# Substitutions in a minibinder against a DUF3224 protein

The target is a DUF3224 domain-containing protein from Gammaproteobacteria.

Target sequence: MQLSGSFEITLEPQQDEQSPAGRMLINKQYSGGLEGVGIGQMLSKRTEAGASVYAAIEEFEGKVNGKQGSFSLFHTGQMSASSQELNIMIVEGSGSGALEGITGTLAITQSGGAHAYTFEYSL

Starting binder: DVIEEALEALRRIAERAEERTGRKAYVFAAPVEGIPSVLLYLPSEDGDRVYVFMLPFNSKGEANEFFFVMPAEEFERRFRRR

Predicted starting complex, target first:
Amino acid sequence: MQLSGSFEITLEPQQDEQSPAGRMLINKQYSGGLEGVGIGQMLSKRTEAGASVYAAIEEFEGKVNGKQGSFSLFHTGQMSASSQELNIMIVEGSGSGALEGITGTLAITQSGGAHAYTFEYSL
Amino acid sequence: DVIEEALEALRRIAERAEERTGRKAYVFAAPVEGIPSVLLYLPSEDGDRVYVFMLPFNSKGEANEFFFVMPAEEFERRFRRR
């Protein structure tokens, strides 16, 4: 199954005495095939050579094609002068409600003024 | 123009981030590792680091989303003074 839509992002940098890495909370408001809220916690590292990575756990709560439930997304992103990779997948076993047993991936594409996504999933 | 549209989109995100955090957020276009990009950044309260949200664009005008944090002095050297 494939769904698409858009989302809006709110960013909240996180800094405290015990946090040596870049931490950020990310709130996403999904519209379209996904309708709901994703709350992400992100960690990141950038090297002097210019390579960057981030990892995030995002908790989605809402509807997938009208079916109400929740699931977790695991993000891994990496970028260097020679490559860009972003992978976002559903954490196995994280589905609840009508989404119990859900698996899949999310692809994000910013084009023009829209944060667009494509969501590939199985129930 | 995809760059201009992305700048407008990130300015809206910057405004929301300023409302949530009470801190200034900045948006500009610059190459990152040679890749045309649009960046949103937020300096840390002590000024030592910047939090970056970035859209690196491919030749089709599409971009992924990337996040990183880096020292403020390095950010200025790499992206503001060149």

Every structure and binding effect described here is computed, not measured.

## p.Ala9Ser and p.Asn64Thr

Is predicted binding enhanced in this mutant relative to the template, the best binder so far (here, the starting design)?

Result: Yes, enhanced. In the binder's first helix, Ser9 keeps alanine's contact with target Gly113 and adds a hydrogen bond to target His115, plausibly outweighing Thr64's looser contact with target Leu86. This mutant becomes the template.

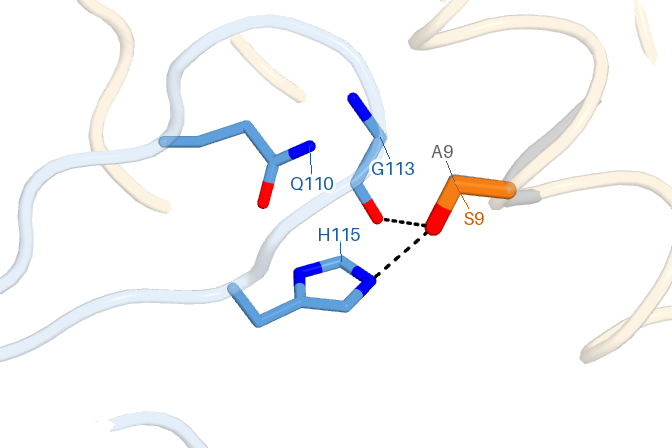
p.Ala9Ser near target Gln110, Gly113 and His115, with the old side chain gray, the new orange and target residues blue. Dashes in these pictures mark polar contacts in a single prediction; the discussion ignores those that don't recur across predictions.

## p.Ser44Asn and p.Phe68Trp

Does this pair leave predicted binding intact?

Result: No, it impairs binding. Loop residue Asn44 gains a hydrogen bond to target Gln15, and Trp68 still lies against target Arg46. However, binder Val69 loses its backbone hydrogen bond to target Ser44, perhaps because the larger neighboring ring shifts the strand.

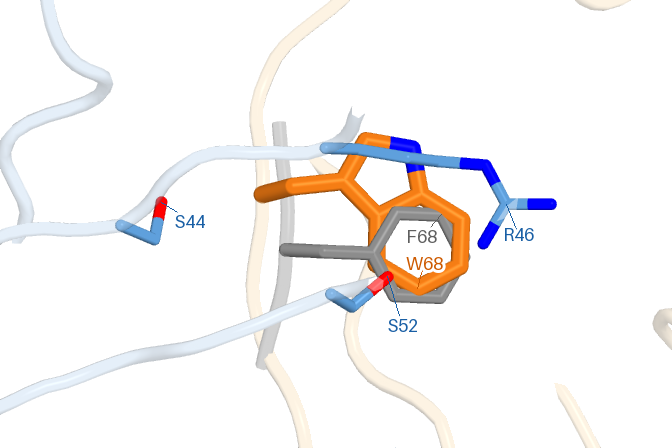
p.Phe68Trp beside target Ser44, Arg46 and Ser52.

## p.Arg16Ser and p.Glu33Met

Do these substitutions improve modelled complementarity with the target?

Result: No, predicted binding worsens greatly, and no reliable complex emerges. In the template, helical Arg16 hydrogen-bonds to the target's Ile9 backbone, and loop residue Glu33 forms a salt bridge with target Arg46. Serine lacks the reach and methionine the charge, so either could be responsible.

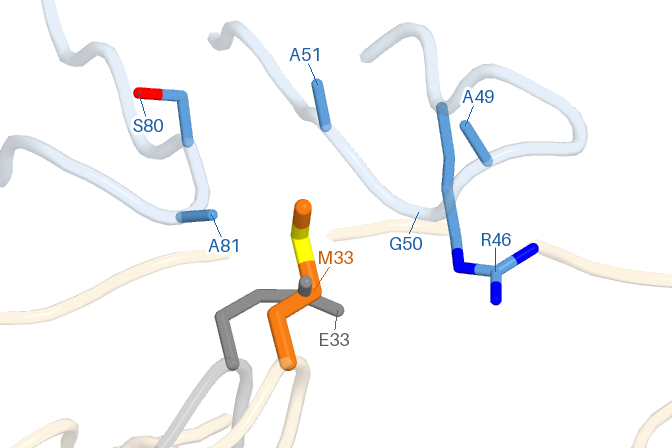
p.Glu33Met near target Arg46, Gly50 and Ser80.

## p.Phe53Glu and p.Thr64Gln

What binding outcome is expected relative to the template?

Result: Likely severely impaired, with no dependable placement on the target. Phe53, in the binder's third strand, covers target Ile9, Leu11 and His115, whereas Thr64 makes only glancing contact. Putting a charge against that largely hydrophobic patch is the likelier cause.

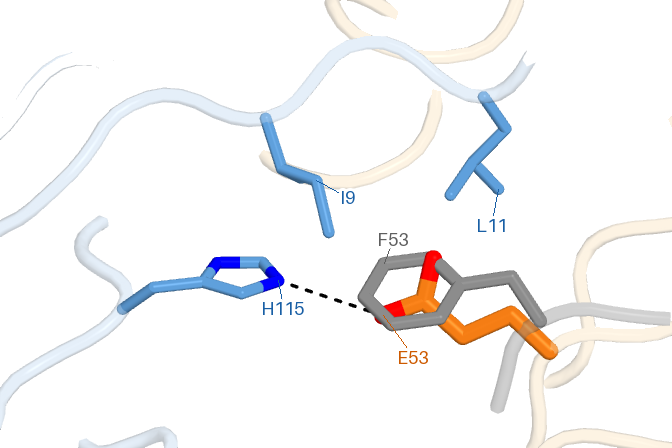
p.Phe53Glu facing target Ile9, Leu11 and His115.

## p.Tyr51Leu and p.Glu74Ile

Would this pair hurt how the binder sticks to the target?

Result: Yes, it is predicted to hurt badly, leaving the binder's position uncertain. Strand residue Tyr51 rests on target Pro13 and Met24 and hydrogen-bonds to the target's Gln14 backbone; leucine lacks both ring and hydroxyl. Glu74, in the second helix, only grazes the target but may also matter.

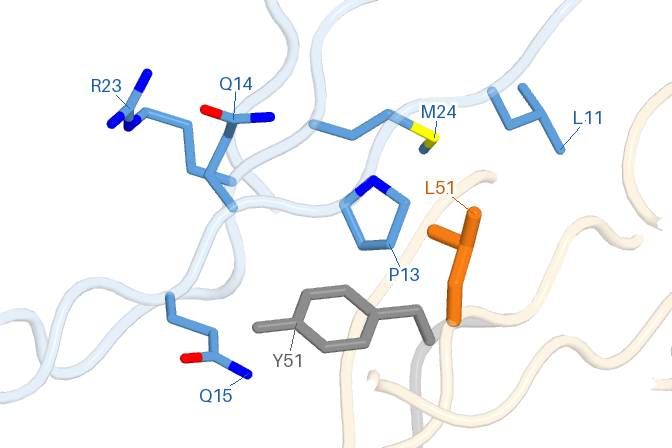
p.Tyr51Leu near target Pro13, Gln14 and Met24.

## p.Ala17Val and p.Arg49Met

Is predicted binding enhanced in this mutant?

Result: No, essentially unaltered. Helical Val17 merely brushes target Leu11, as alanine does, and Met49 gives up arginine's faint contact with the target's Ser19–Gly22 stretch. Little seems gained or lost, and the template stays.

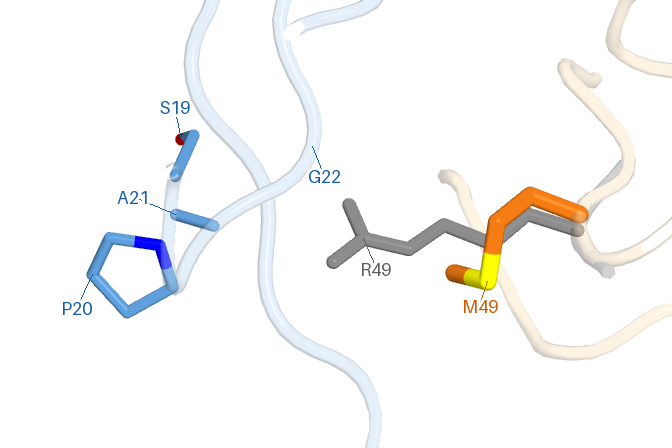
p.Arg49Met beside target Ser19, Pro20, Ala21 and Gly22.

## p.Ile13Thr and p.Arg23Leu

Does this pair leave predicted binding intact?

Result: Yes, and it improves it. Helical Thr13 retains isoleucine's packing on target Ile9 and Leu11, though not His115. In the following loop, Leu23 settles against target Pro13 and Gln15, where arginine has no lasting contact. That added packing may explain the gain, and both substitutions enter the template.

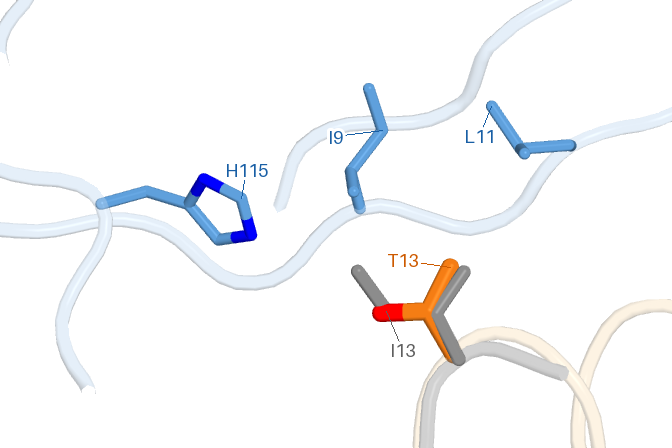
p.Ile13Thr against target Ile9, Leu11 and His115.

## p.Leu40Ala and p.Leu42Val

Do these substitutions improve modelled complementarity?

Result: No, predicted binding worsens sharply, with no credible bound arrangement. These leucines in the binder's second strand cover target Leu11 and Pro13, respectively. Shortening both probably leaves a gap in the hydrophobic interface or loosens the binder's own core.

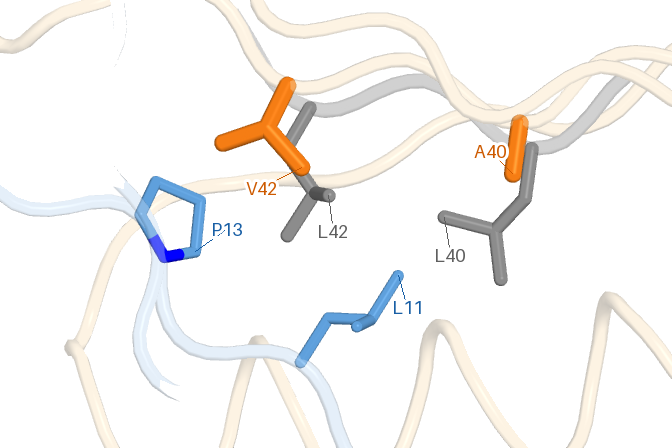
p.Leu40Ala and p.Leu42Val opposite target Leu11 and Pro13.

## p.Leu55Tyr and p.Pro56Arg

How is this mutant expected to bind compared with the template?

Result: Likely better. In the third strand, Tyr55 keeps leucine's contacts with target Gln110 and His115, reaches Thr109 and hydrogen-bonds to His115. Arg56 preserves proline's packing on target Met79 and Gln84 while adding hydrogen bonds to Gln84 and the backbones of Ser80 and Ser83. Both seem to add polar bonds without sacrificing packing, and both are carried forward.

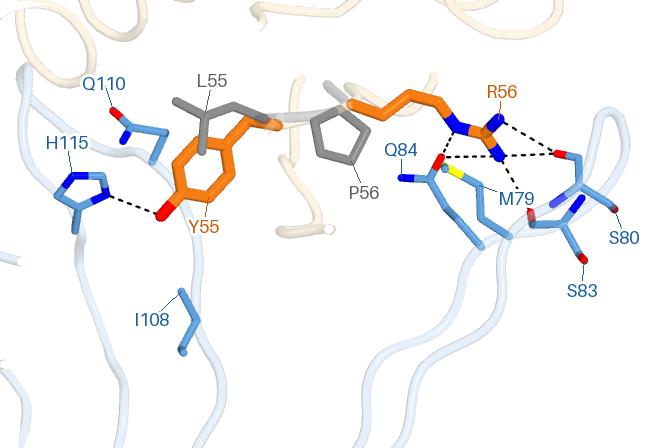
p.Leu55Tyr and p.Pro56Arg with target Met79, Ser80, Ser83, Gln84, Gln110 and His115.

## p.Glu33Gln and p.Ser44Asn

Would this pair hurt the binder's hold on the target?

Result: Yes, it is predicted to hurt considerably. Gln33 still touches target Ala81 but, being neutral, loses the salt bridge to target Arg46. Asn44, like serine, only skims target Gln15. The missing charge is the natural suspect, although Asn44 also appears in an earlier impaired mutant.

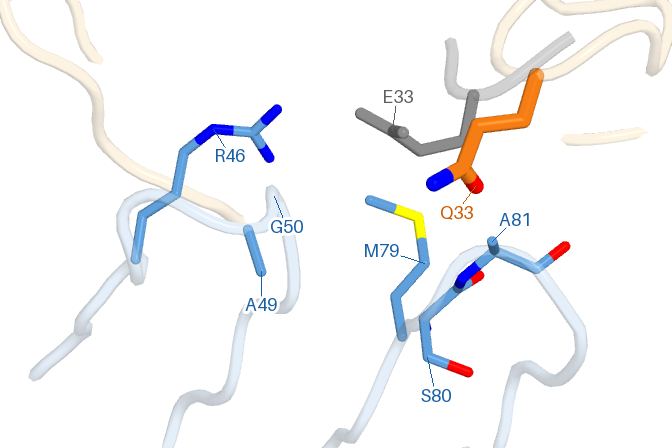
p.Glu33Gln near target Arg46 and Ala81.

## p.Arg20Lys and p.Leu42Met

Is predicted binding enhanced by these substitutions?

Result: No, diminished. Helical Lys20 stays against target Thr10 and Glu12 but loses arginine's salt bridge to Glu12. Met42 still meets target Pro13, while binder Leu23 slips off that proline. Either substitution could account for the decline.

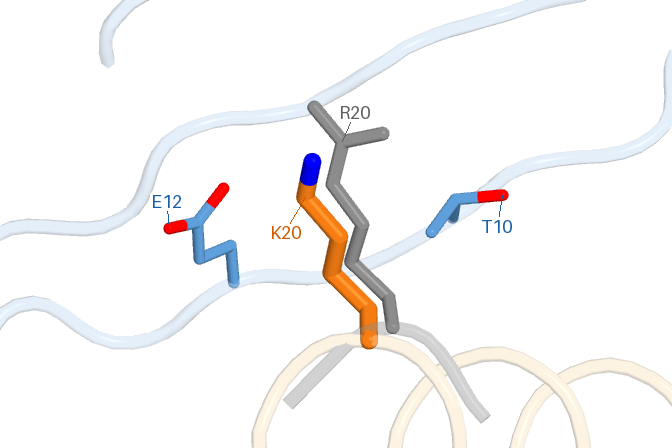
p.Arg20Lys beside target Thr10 and Glu12.

## p.Val2Pro and p.Glu74Leu

Does this mutant keep predicted binding intact?

Result: No, it impairs binding severely, and no trustworthy complex forms. Neither original residue consistently touches the target, so contacts offer no explanation. Proline may disturb the first helix, or a hydrophobic residue at 74 may be unfavorable, which would also fit the isoleucine mutant.

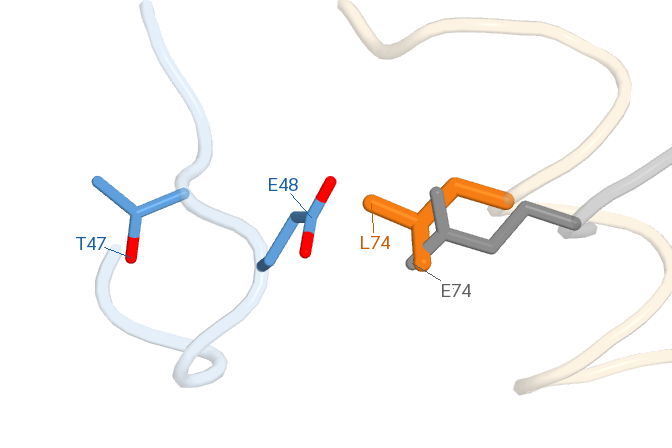
p.Glu74Leu near target Thr47 and Glu48.

## p.Leu10Arg and p.Phe66Trp

Does this pair improve modelled complementarity?

Result: No, predicted binding is far worse, and the binder finds no convincing position. Phe66, in the fourth strand, nestles against target Ser52–Tyr54 and Gly77–Met79, where tryptophan may be too bulky. Leu10 scarcely reaches target His115, but a charge there could disrupt the binder's helix packing.

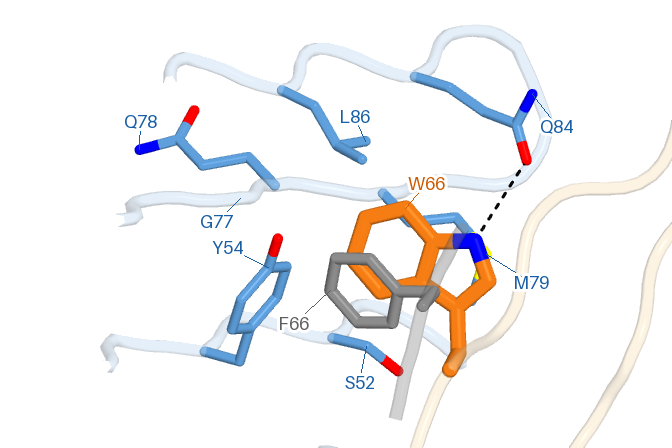
p.Phe66Trp among target Ser52, Tyr54, Gly77, Gln78 and Met79.

## p.Ala17Ser and p.Arg20Lys

What is the expected effect on binding?

Result: Likely an improvement. Where alanine only grazes target Leu11, Ser17 packs against it and hydrogen-bonds to its backbone. Binder Thr13 also gains a bond to the target's Ile9 backbone. Lys20 again forfeits the salt bridge to target Glu12, so serine is the likelier contributor, and the earlier Lys20 mutant may have suffered from Met42. Both substitutions join the template.

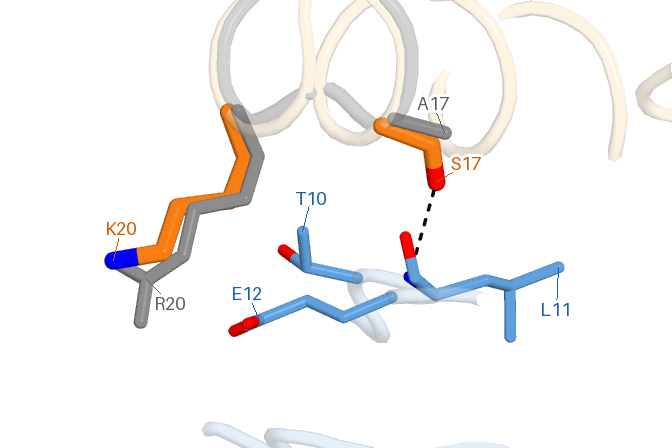
p.Ala17Ser and p.Arg20Lys along target Thr10, Leu11 and Glu12.

## p.Glu5Asp and p.Tyr55Phe

Would these substitutions hurt how the binder sticks?

Result: Yes, they are predicted to hurt. Helical Asp5 keeps glutamate's contact with target Gly112. Phe55 still touches target His115 but loses the hydrogen bond to it, along with packing on target Thr109 and Gln110. This suggests that tyrosine's hydroxyl helps seat the ring.

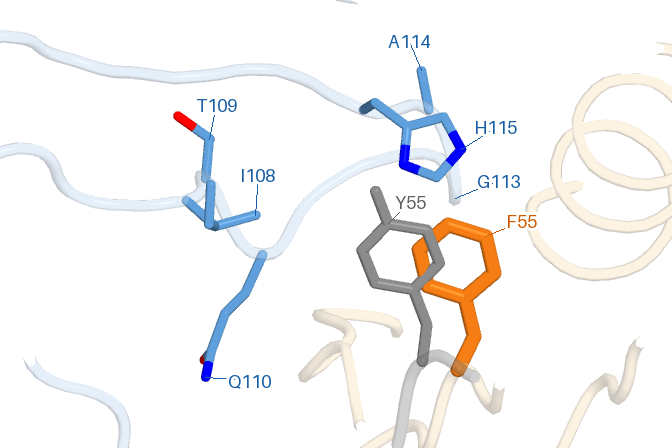
p.Tyr55Phe near target Thr109, Gln110 and His115.

## p.Glu33Lys and p.Asp46Pro

Is predicted binding enhanced in this mutant?

Result: No, diminished. Lys33 replaces the salt bridge to target Arg46 with a like charge, and loop residue Pro46 loses aspartate's hydrogen bond to target Gln15. Binder Arg56 also sheds several hydrogen bonds. Every replacement of Glu33 so far accompanies a decline, though none is tested alone.

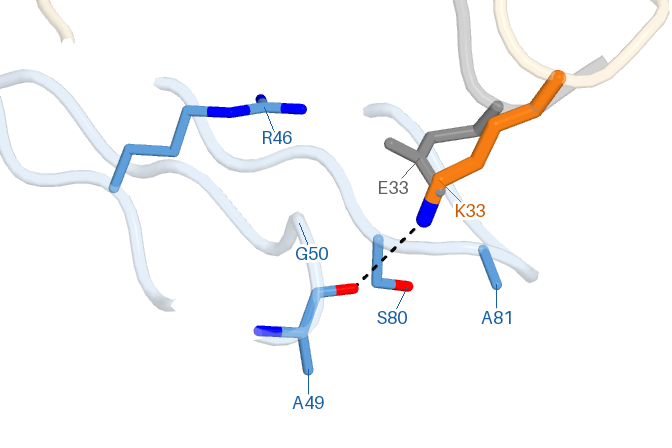
p.Glu33Lys near target Arg46, Gly50 and Ala81.

## p.Phe53Trp and p.Phe68Gln

Does this pair leave predicted binding intact?

Result: Yes, essentially untouched. Trp53 keeps phenylalanine's contacts with target Ile9, Leu11 and His115 and adds Met24. Gln68 leaves target Arg46 for Met79, and binder Glu33 loses its salt bridge. Gains and losses may cancel, and the template is unchanged.

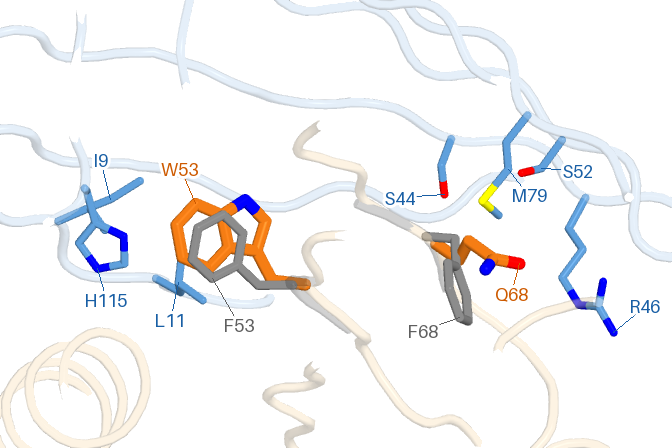
p.Phe53Trp and p.Phe68Gln with target Ile9, Leu11, Arg46, Met79 and His115.

## p.Ser9Ala and p.Tyr55Leu

Do these substitutions improve modelled complementarity?

Result: No, predicted binding worsens. Both restore starting residues, and both now only brush target Ala114 and His115. Ser9's hydrogen bonds to target Gln110 and His115 disappear, as do Tyr55's packing and its bond to His115. This site appears to prefer hydroxyl-bearing side chains.

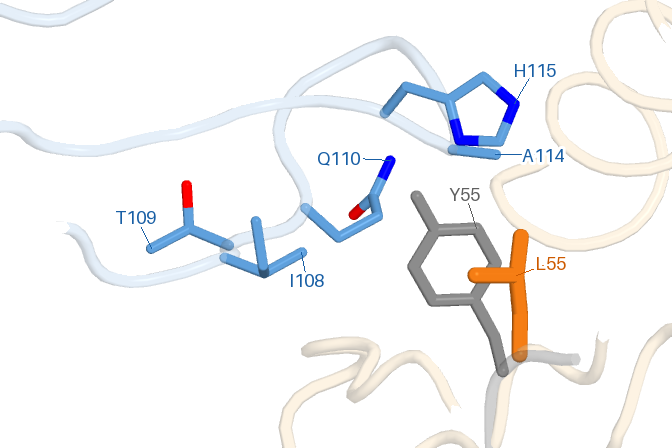
p.Tyr55Leu near target Gln110, Ala114 and His115.

## The final design

The best design is the template established by p.Ala17Ser and p.Arg20Lys. It also carries p.Ala9Ser, p.Ile13Thr, p.Arg23Leu, p.Leu55Tyr, p.Pro56Arg and p.Asn64Thr. Its interface is confidently modelled, and it is predicted to bind far better than the starting design.

Final binder: DVIEEALESLRRTAERSEEKTGLKAYVFAAPVEGIPSVLLYLPSEDGDRVYVFMYRFNSKGEATEFFFVMPAEEFERRFRRR

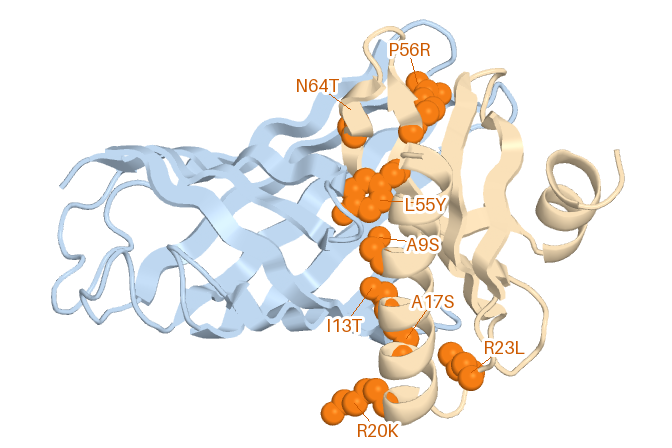
The final complex, with the target pale blue, the binder pale orange and side chains that differ from the start as orange spheres.

## What this target wants from a binder

Because substitutions come in pairs, preferences at individual positions are inferences. The predictions favor hydrophobic cover over target Ile9, Leu11, Pro13 and Met24, supplied by binder Leu23, Leu40, Leu42, Tyr51 and an aromatic residue at 53. Binder Phe66 fills a second site between target Tyr54 and Met79, and Phe67 covers target Ile26 and Met42.

Around this packing, the predictions favor hydrogen bonding. Small hydroxyl-bearing residues at binder positions 9, 13 and 17 engage target Gln110, His115 and the backbones of Ile9 and Leu11. Binder Tyr55 bonds to target His115, Arg56 reaches target Ser80, Ser83 and Gln84, and an acidic residue at 33 complements target Arg46.

The predictions argue against shrinking the leucines at binder positions 40 and 42, putting a charge at 53, enlarging Phe66, replacing Tyr51 with leucine, removing Tyr55's hydroxyl, or neutralizing or reversing Glu33. They also advise caution with asparagine at 44 and hydrophobic residues at 74, even though these positions make little contact with the target.